Changing a nanobody against the thioesterase PaaI

The target is the bacterial acyl-coenzyme A thioesterase PaaI: MDPNAAHQMFEADEASRALGIELVEAADGHAVARMKITSAMVNGHDIAHGGYLFLLADTTFACACNSHGPVTVAAGAEIDFVASARLGDELTATAAERTRYGRNGIYDVTVCRADGAVIAEFRGRSRVIGQKDKS

The starting binder is a nanobody: QVQLVESGGGLVQPGGSLRLSCVASGFTKGPYYMNWFRQAPGKEREFVAGVLLPVNILYYADSVKGRFTVSRDDAKNTVYLQMNSLKPEDTGVYYCKRQYVLLHDELWGQGTQVTVSS

This is the structural model for those sequences.
Amino acid sequence: MDPNAAHQMFEADEASRALGIELVEAADGHAVARMKITSAMVNGHDIAHGGYLFLLADTTFACACNSHGPVTVAAGAEIDFVASARLGDELTATAAERTRYGRNGIYDVTVCRADGAVIAEFRGRSRVIGQKDKS
Amino acid sequence: QVQLVESGGGLVQPGGSLRLSCVASGFTKGPYYMNWFRQAPGKEREFVAGVLLPVNILYYADSVKGRFTVSRDDAKNTVYLQMNSLKPEDTGVYYCKRQYVLLHDELWGQGTQVTVSS
Repeated sequence: MDPNAAHQMFEADEASRALGIELVEAADGHAVARMKITSAMVNGHDIAHGGYLFLLADTTFACACNSHGPVTVAAGAEIDFVASARLGDELTATAAERTRYGRNGIYDVTVCRADGAVIAEFRGRSRVIGQKDKS
Repeated sequence: QVQLVESGGGLVQPGGSLRLSCVASGFTKGPYYMNWFRQAPGKEREFVAGVLLPVNILYYADSVKGRFTVSRDDAKNTVYLQMNSLKPEDTGVYYCKRQYVLLHDELWGQGTQVTVSS
């Protein structure tokens, strides 16, 4: 099948790819991405810095909202760090659209380890900016 | 009522093989893990292997990579754990767990005993 707009956007996303983020799926307002925690991502206790978890969640959110086609950006986001991720953990982020209204959307992302333990919960608010003139 | 039922455990010699099955009843409600955990006497449950569905991402603990394989039969709502090259350290009760990602809902089976001994 042809790649959708979210996959094309992700292929050009050097920031996410530099961290080893892999996009697994993006369609119909949902997305799945994965990332392994490397030594470059951890503090002196082998615990991942939260910014890497945020970027994984943020990229997954971006792919989910852009999976509809129109260019869509983040208008706000929040994250709760539920548990530590450690060196070598294989993380999976799952994004789901909660609702869309006008140019806006709300998406939830859950970041889990391989064993299913929840690492972080993220909510993103999106705004469509790339639509042609609607009038 | 949704239940998970494991089977296929038993006594086997080192180097032998077993295949565990986990049968789920009921309808699925979005993305979920179907994972195998094990518990040796006096120890905590530990993750062994599993799959995130429907995207079919497979996961393995380092201690079992190359020896254990997760597979599934969707028509039978069954996930399998093929265990090859078994070692005494693999002895324990093996549990199947289903965990929905977005609903914060999890379910454990009753477990099946695997014993690896001469």

The site is a stretch of the target's strands, including Val24, Glu25, Thr92, Thr94, Thr110 and Glu121, together with the loop around Ala114, Asp115 and Gly116. The nanobody meets it with all three CDR loops and two framework phenylalanines. Residues are numbered sequentially along each chain, not by an antibody scheme.

Every structure and binding effect here is inferred by computation, not observed. Each candidate changes the nanobody and is compared with the parent, the best design up to that point.

Does predicted binding go down after Ile57Glu?

Result: Yes, it falls sharply, and the parent stays. Ile57 in CDR2 rests against the target's Val24, whereas the glutamate candidate has no reliable pose. A charge is probably a poor partner for that hydrophobic side chain.

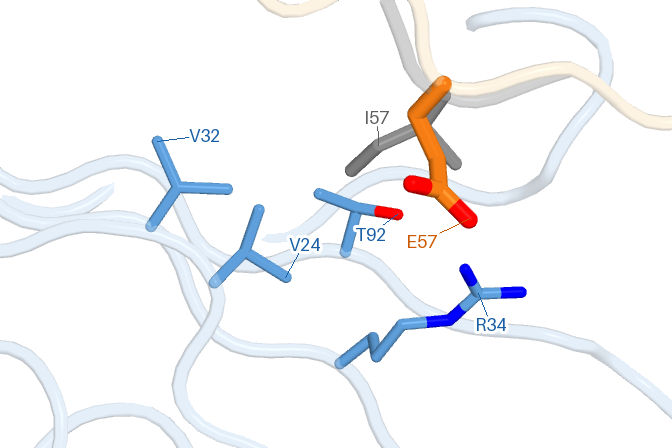
Ile57Glu overlaid on the parent's pose near target Val24 and Arg34, with the old side chain gray, the new one orange and target residues blue. Dashes in these pictures mark polar contacts in a single prediction; a bond that most other predictions lack is treated as absent in the text.

Is Tyr59Trp likely to harm binding?

Result: Yes, likely very harmful, so it is dropped. Tyr59 in CDR2 hydrogen-bonds to the target's Thr92 and touches its Ala114. With tryptophan, no dependable complex emerges; the wider double ring may not fit here.

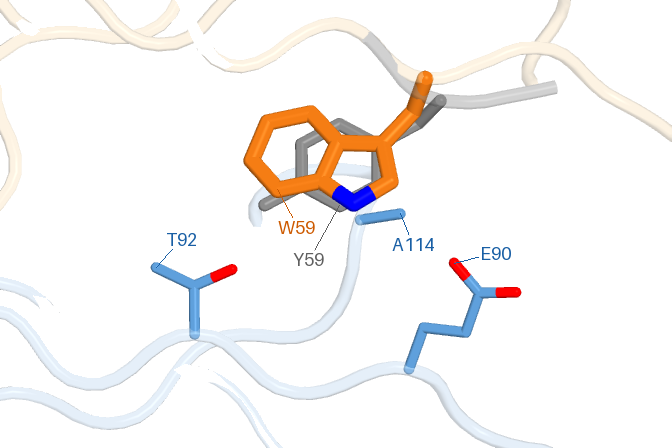
Tyr59Trp beside target Glu90, Thr92 and Ala114.

With Pro54Arg and Leu102Glu, is the binder expected to be less sticky?

Result: Yes, far less sticky in the prediction, and neither change is kept. Pro54 in CDR2 has no stable contact, while Leu102 in CDR3 lies on the target's Thr94 and Ala96. A charge may suit that uncharged patch poorly, but the candidate's pose is uncertain and the two changes cannot be separated.

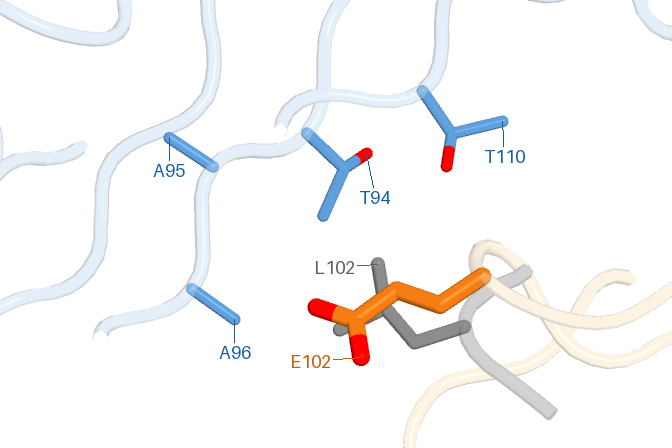
Leu102Glu overlaid on the parent's pose near target Thr94, Ala96 and Thr110.

After Leu52Arg, does modelled binding drop?

Result: Yes, steeply, and the parent stands. Leu52 in CDR2 sits against the target's Thr92, and the arginine version cannot be placed with confidence. A long, charged side chain may be hard to bury there.

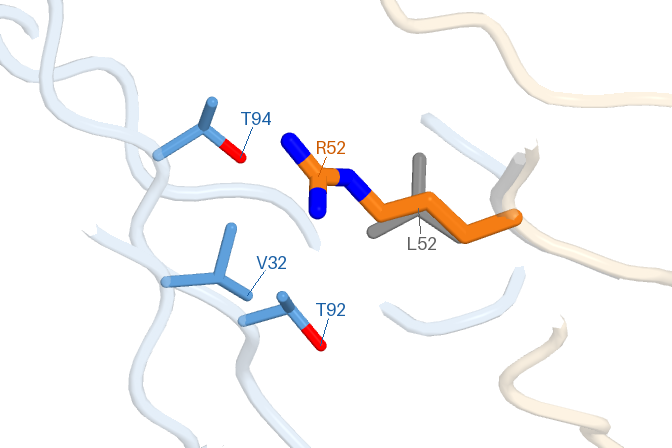
Leu52Arg overlaid on the parent's pose near target Val32, Thr92 and Thr94.

Are Val55Ile and Val101Glu together likely to be harmful?

Result: Yes, the predicted harm is large, and both are discarded. Val55 in CDR2 touches the target's Glu25, and Val101 in CDR3 nestles against its Thr94 and Thr110. No trustworthy pose remains. Burying a carboxylate could be costly, though either change may be responsible.

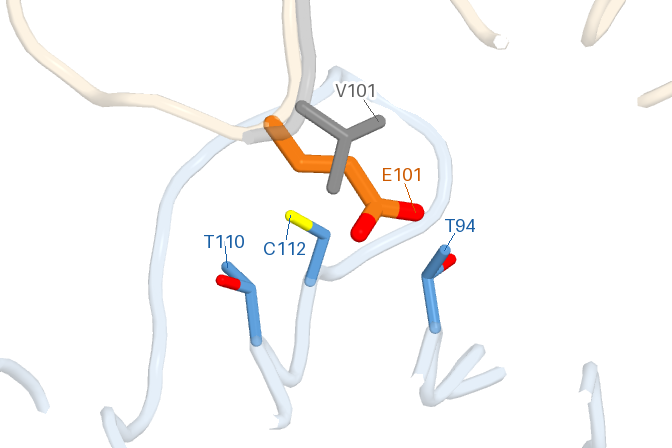
Val101Glu overlaid on the parent's pose near target Thr94, Thr110 and Cys112.

Do Leu102His and His104Lys make the modelled binder less sticky?

Result: No, it is predicted to be stickier and becomes the parent. His102 keeps leucine's contacts with the target's Thr94 and Ala96 and adds a hydrogen bond to its Thr110. Lys104, also in CDR3, gives up histidine's hydrogen bond to target Glu121 and has no regular partner in this model. Elsewhere, Ile57 gains target Arg34 and Leu52 loses target Thr92. A ring that both packs and hydrogen-bonds plausibly suits the threonines, but the gain belongs to the pair.

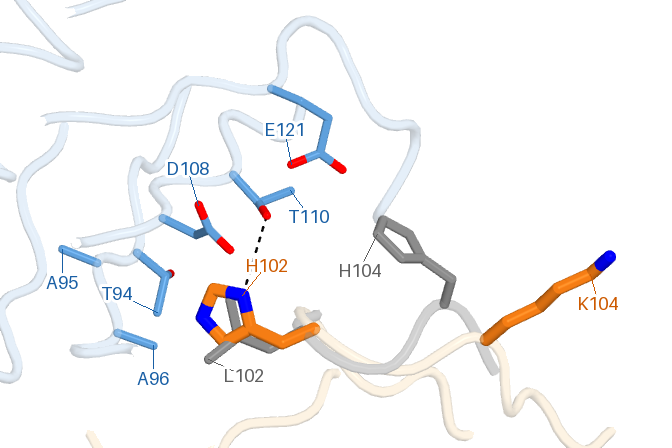
Leu102His and His104Lys with target Thr94, Ala96, Thr110 and Glu121.

Does computed binding go down with Tyr59Ser?

Result: No, it goes up instead, and Ser59 is carried forward. Serine still touches the target's Ala114 but lacks tyrosine's hydrogen bond to target Thr92. The contacts do not explain the gain; perhaps a small polar residue lets CDR2 settle more easily.

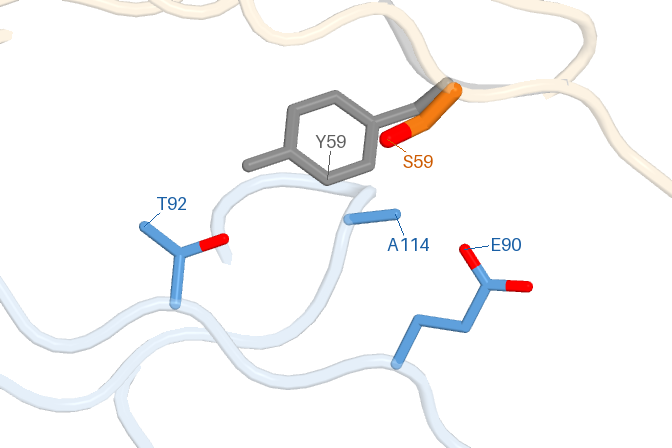
Tyr59Ser beside target Glu90, Thr92 and Ala114.

Is the combination of Ile57Phe and Val101Gln likely to hurt binding?

Result: Yes, likely by a wide margin, so the parent stays. Ile57 lies against the target's Val24 and Arg34, and Val101 against its Thr94 and Thr110. Enlarging both may disturb two close fits, but there is no convincing pose to show which matters more.

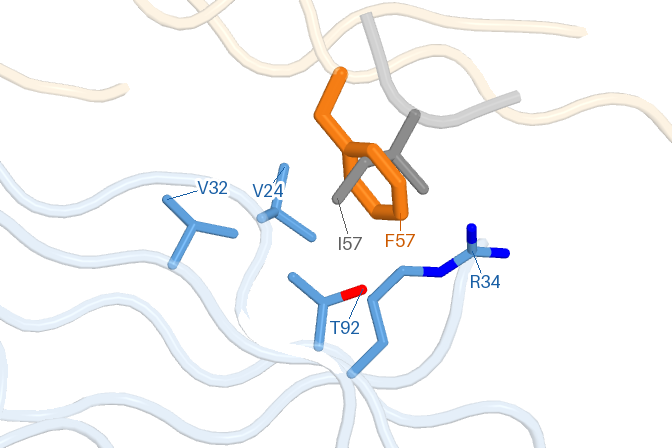
Ile57Phe near target Val24, Val32 and Arg34.

With His102Tyr, is the binder expected to become less sticky?

Result: Yes, less sticky in the model, and histidine stays. Tyrosine still covers the target's Thr94 and Ala96, but the hydrogen bond to its Thr110 disappears. Its hydroxyl probably sits too far out to stand in for a ring nitrogen.

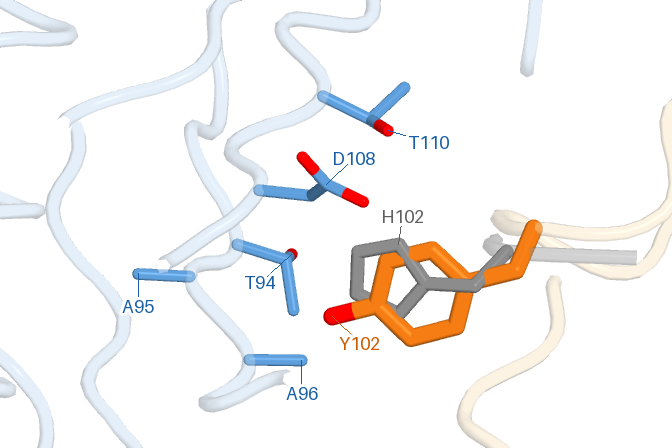
His102Tyr near target Thr94, Ala96 and Thr110.

After Val101Leu, does predicted binding decline?

Result: Yes, greatly, and the change is rejected. Valine fits against the target's Thr94 and Thr110, while leucine leaves the pose unresolved. Both are hydrophobic, so the extra length or different branching is the likely problem.

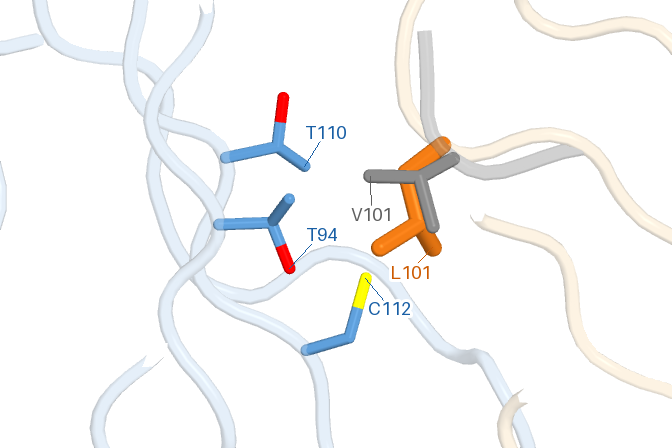
Val101Leu near target Thr94, Thr110 and Cys112.

Is His102Ala likely to be harmful?

Result: Yes, it is predicted to weaken binding and is not kept. Alanine holds none of histidine's contacts with the target's Thr94, Ala96 and Thr110. A methyl group seems too short to reach the strands.

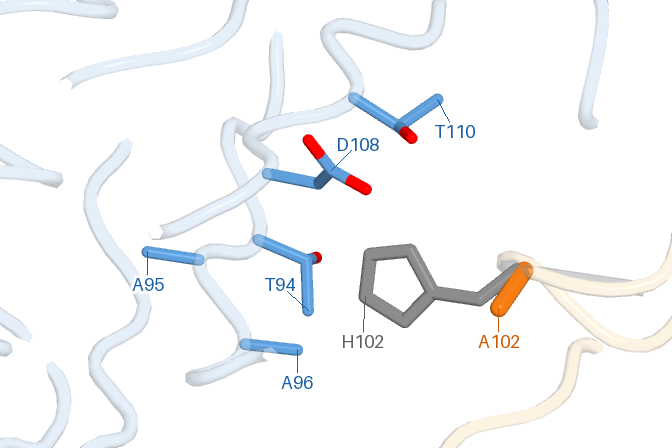
His102Ala near target Thr94, Ala96 and Thr110.

Does Pro31Tyr leave the modelled binder less sticky?

Result: No, it is computed to be stickier, making this the new parent. Pro31 in CDR1 touches only the target's Thr94. Tyrosine keeps that contact, spreads onto target His30 and Val32, and hydrogen-bonds to target Glu25. A broad ring with a polar tip appears well matched to this mixed surface.

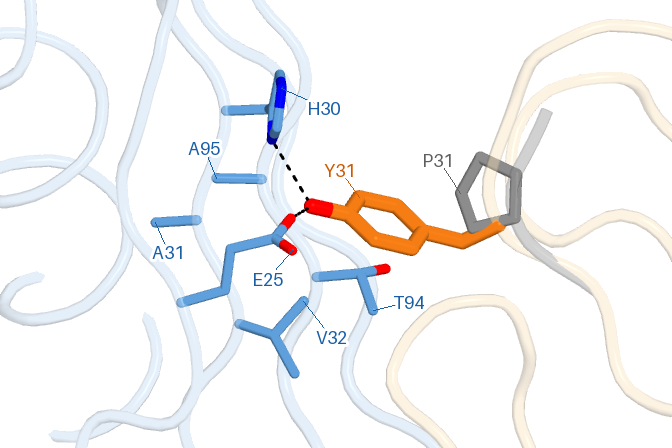
Pro31Tyr with target Glu25, His30, Val32 and Thr94.

Does predicted binding go down after Ser59Ile?

Result: Yes, a long way, so serine remains. Both residues touch the target's Ala114, and the contacts alone do not account for the loss. As tyrosine is tolerated and tryptophan is not, shape or a hydroxyl group may matter as well as size.

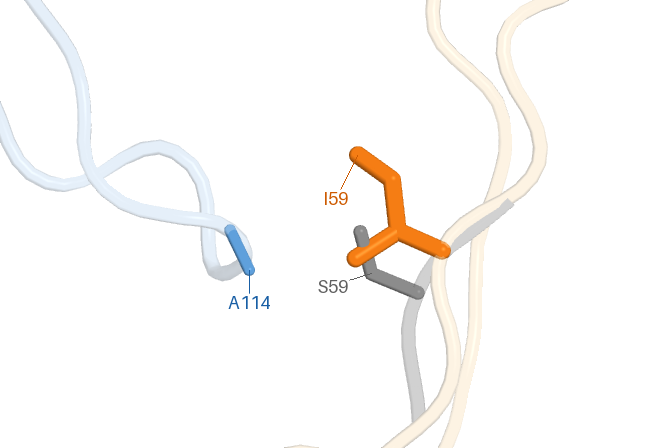
Ser59Ile beside target Ala114.

Is His102Glu likely to damage binding?

Result: Yes, likely harmful, and the parent is unchanged. In this parent, His102 lies on the target's Thr94 and Ala96 and hydrogen-bonds to the Thr94 backbone. Glutamate trades all of this for a salt bridge with target Arg98, which apparently does not make up the loss.

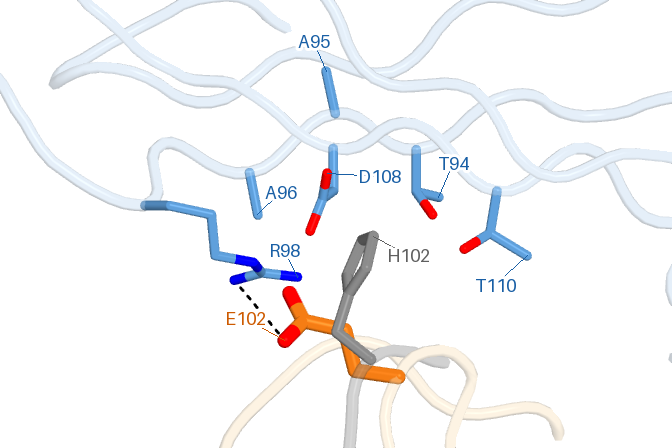
His102Glu near target Thr94, Ala96 and Arg98.

With Tyr100Asn, is the binder expected to be less sticky?

Result: No, it is predicted to be stickier, and Asn100 joins the parent. Neither residue at this CDR3 position makes lasting contact with the target, so the contacts offer no explanation. An effect on the loop's shape is possible.

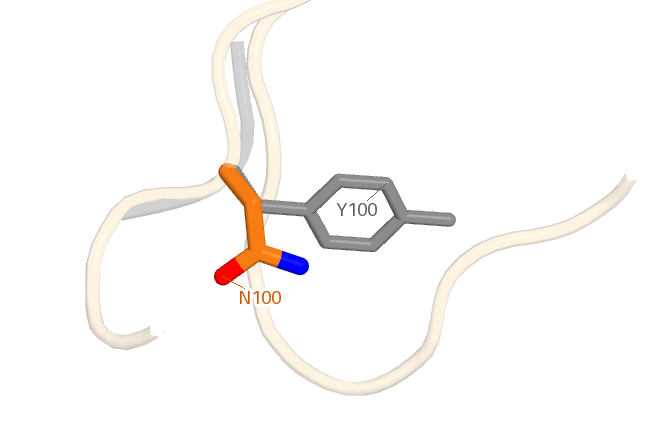
Tyr100Asn, with no target residue close enough to be drawn.

After Val101Gln alone, does modelled binding fall?

Result: Yes, it goes down, and valine is retained. Val101 now rests on the target's Thr110, whereas glutamine instead touches and hydrogen-bonds to target Thr94. Tyr31 picks up target Ala31, but His102 loses its bond to the target's Thr94 backbone. As with leucine, a longer side chain seems to upset the fit.

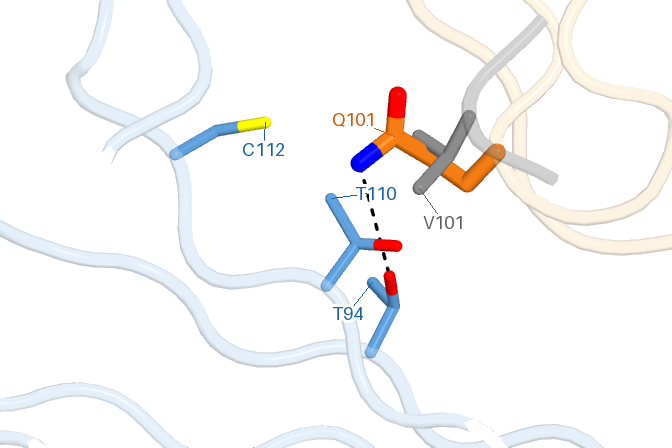
Val101Gln near target Thr94, Thr110 and Cys112.

Are Tyr31Phe and Tyr33Arg likely to be harmful together?

Result: Yes, predicted binding weakens, and both CDR1 tyrosines stay. Phe31 still lies on the target's His30, Val32 and Thr94, but lacks the hydroxyl and loses the hydrogen bonds to target Glu25 and His30. Arg33 touches target Cys112 and Gly116 as tyrosine does. Val101 gains target Thr94, while Ile57 loses target Arg34. The missing hydrogen bonds are a plausible cause, though Arg33 may contribute.

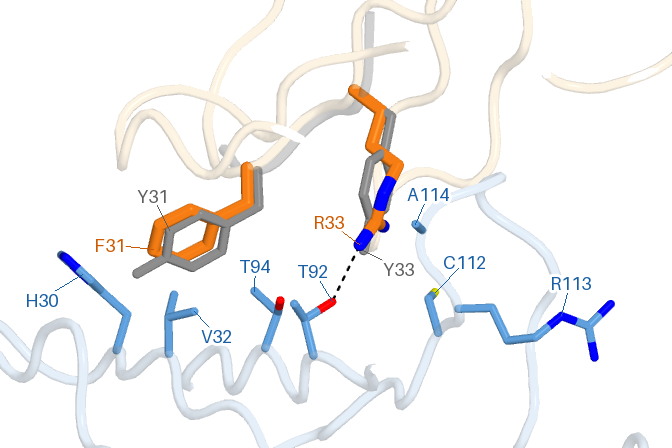
Tyr31Phe and Tyr33Arg near target His30, Val32, Thr94 and Cys112.

Does Ile57Phe alone make the modelled binder less sticky?

Result: Yes, less sticky in the prediction, so isoleucine is kept. Phenylalanine retains the target's Arg34 but loses its Val24, and Val55 comes away from target Val32. A flat ring probably fits this spot less well than a branched aliphatic chain.

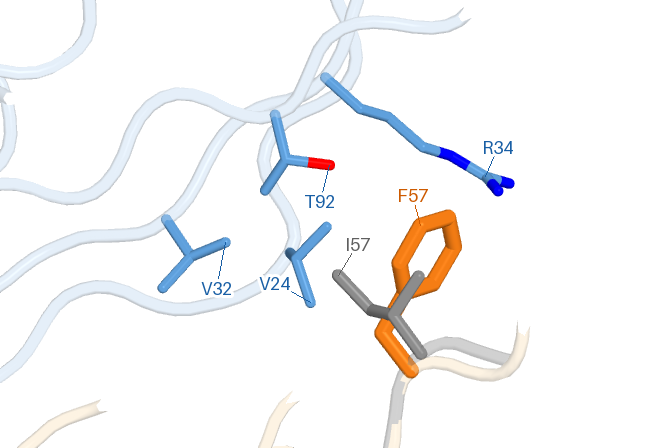
Ile57Phe near target Val24, Val32 and Arg34.

The best design overall carries Pro31Tyr, Tyr59Ser, Tyr100Asn, Leu102His and His104Lys. It is predicted to bind far better than the start, with a confidently modelled interface.

Its sequence is: QVQLVESGGGLVQPGGSLRLSCVASGFTKGYYYMNWFRQAPGKEREFVAGVLLPVNILSYADSVKGRFTVSRDDAKNTVYLQMNSLKPEDTGVYYCKRQNVHLKDELWGQGTQVTVSS

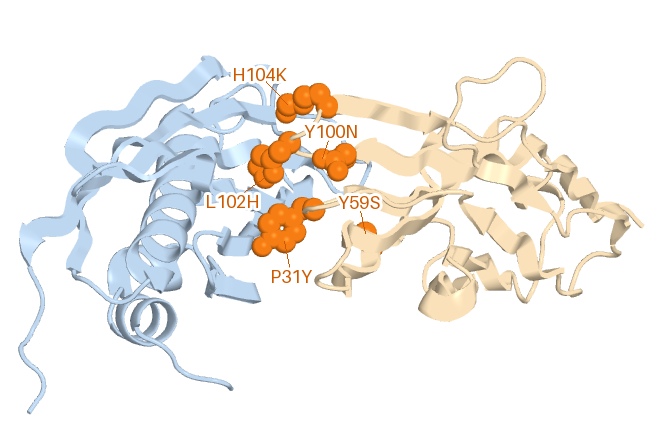
The whole final complex, with the target pale blue, the binder pale orange and side chains that differ from the start as orange spheres.

Against the target's strands, the predictions favor side chains that both pack and hydrogen-bond. Binder Tyr31 covers target His30, Val32 and Thr94 while bonding to Glu25 and His30. Binder His102 lies on target Thr94 and Ala96 and bonds to the Thr94 backbone. Compact, branched hydrophobic residues are favored at binder positions 57 and 101, with isoleucine on target Val24 and Arg34 and valine on target Thr110.

The target's loop from Ala114 to Gly116 is held by backbone hydrogen bonds from binder Asn35 and Gln99 and by packing from Tyr33, Phe37 and Phe47, though none of these is tested alone. Binder Lys104 forms a salt bridge with target Glu121 in the final model, but its separate worth is unknown. Ser59 and Asn100 are favored without a clear explanation in the contacts.

In the binder, the predictions argue against arginine at 52, glutamate or phenylalanine at 57, tryptophan or isoleucine at 59, longer side chains at 101, and tyrosine, alanine or glutamate at 102. They give no reason to trade an existing close fit for one new hydrogen bond or salt bridge.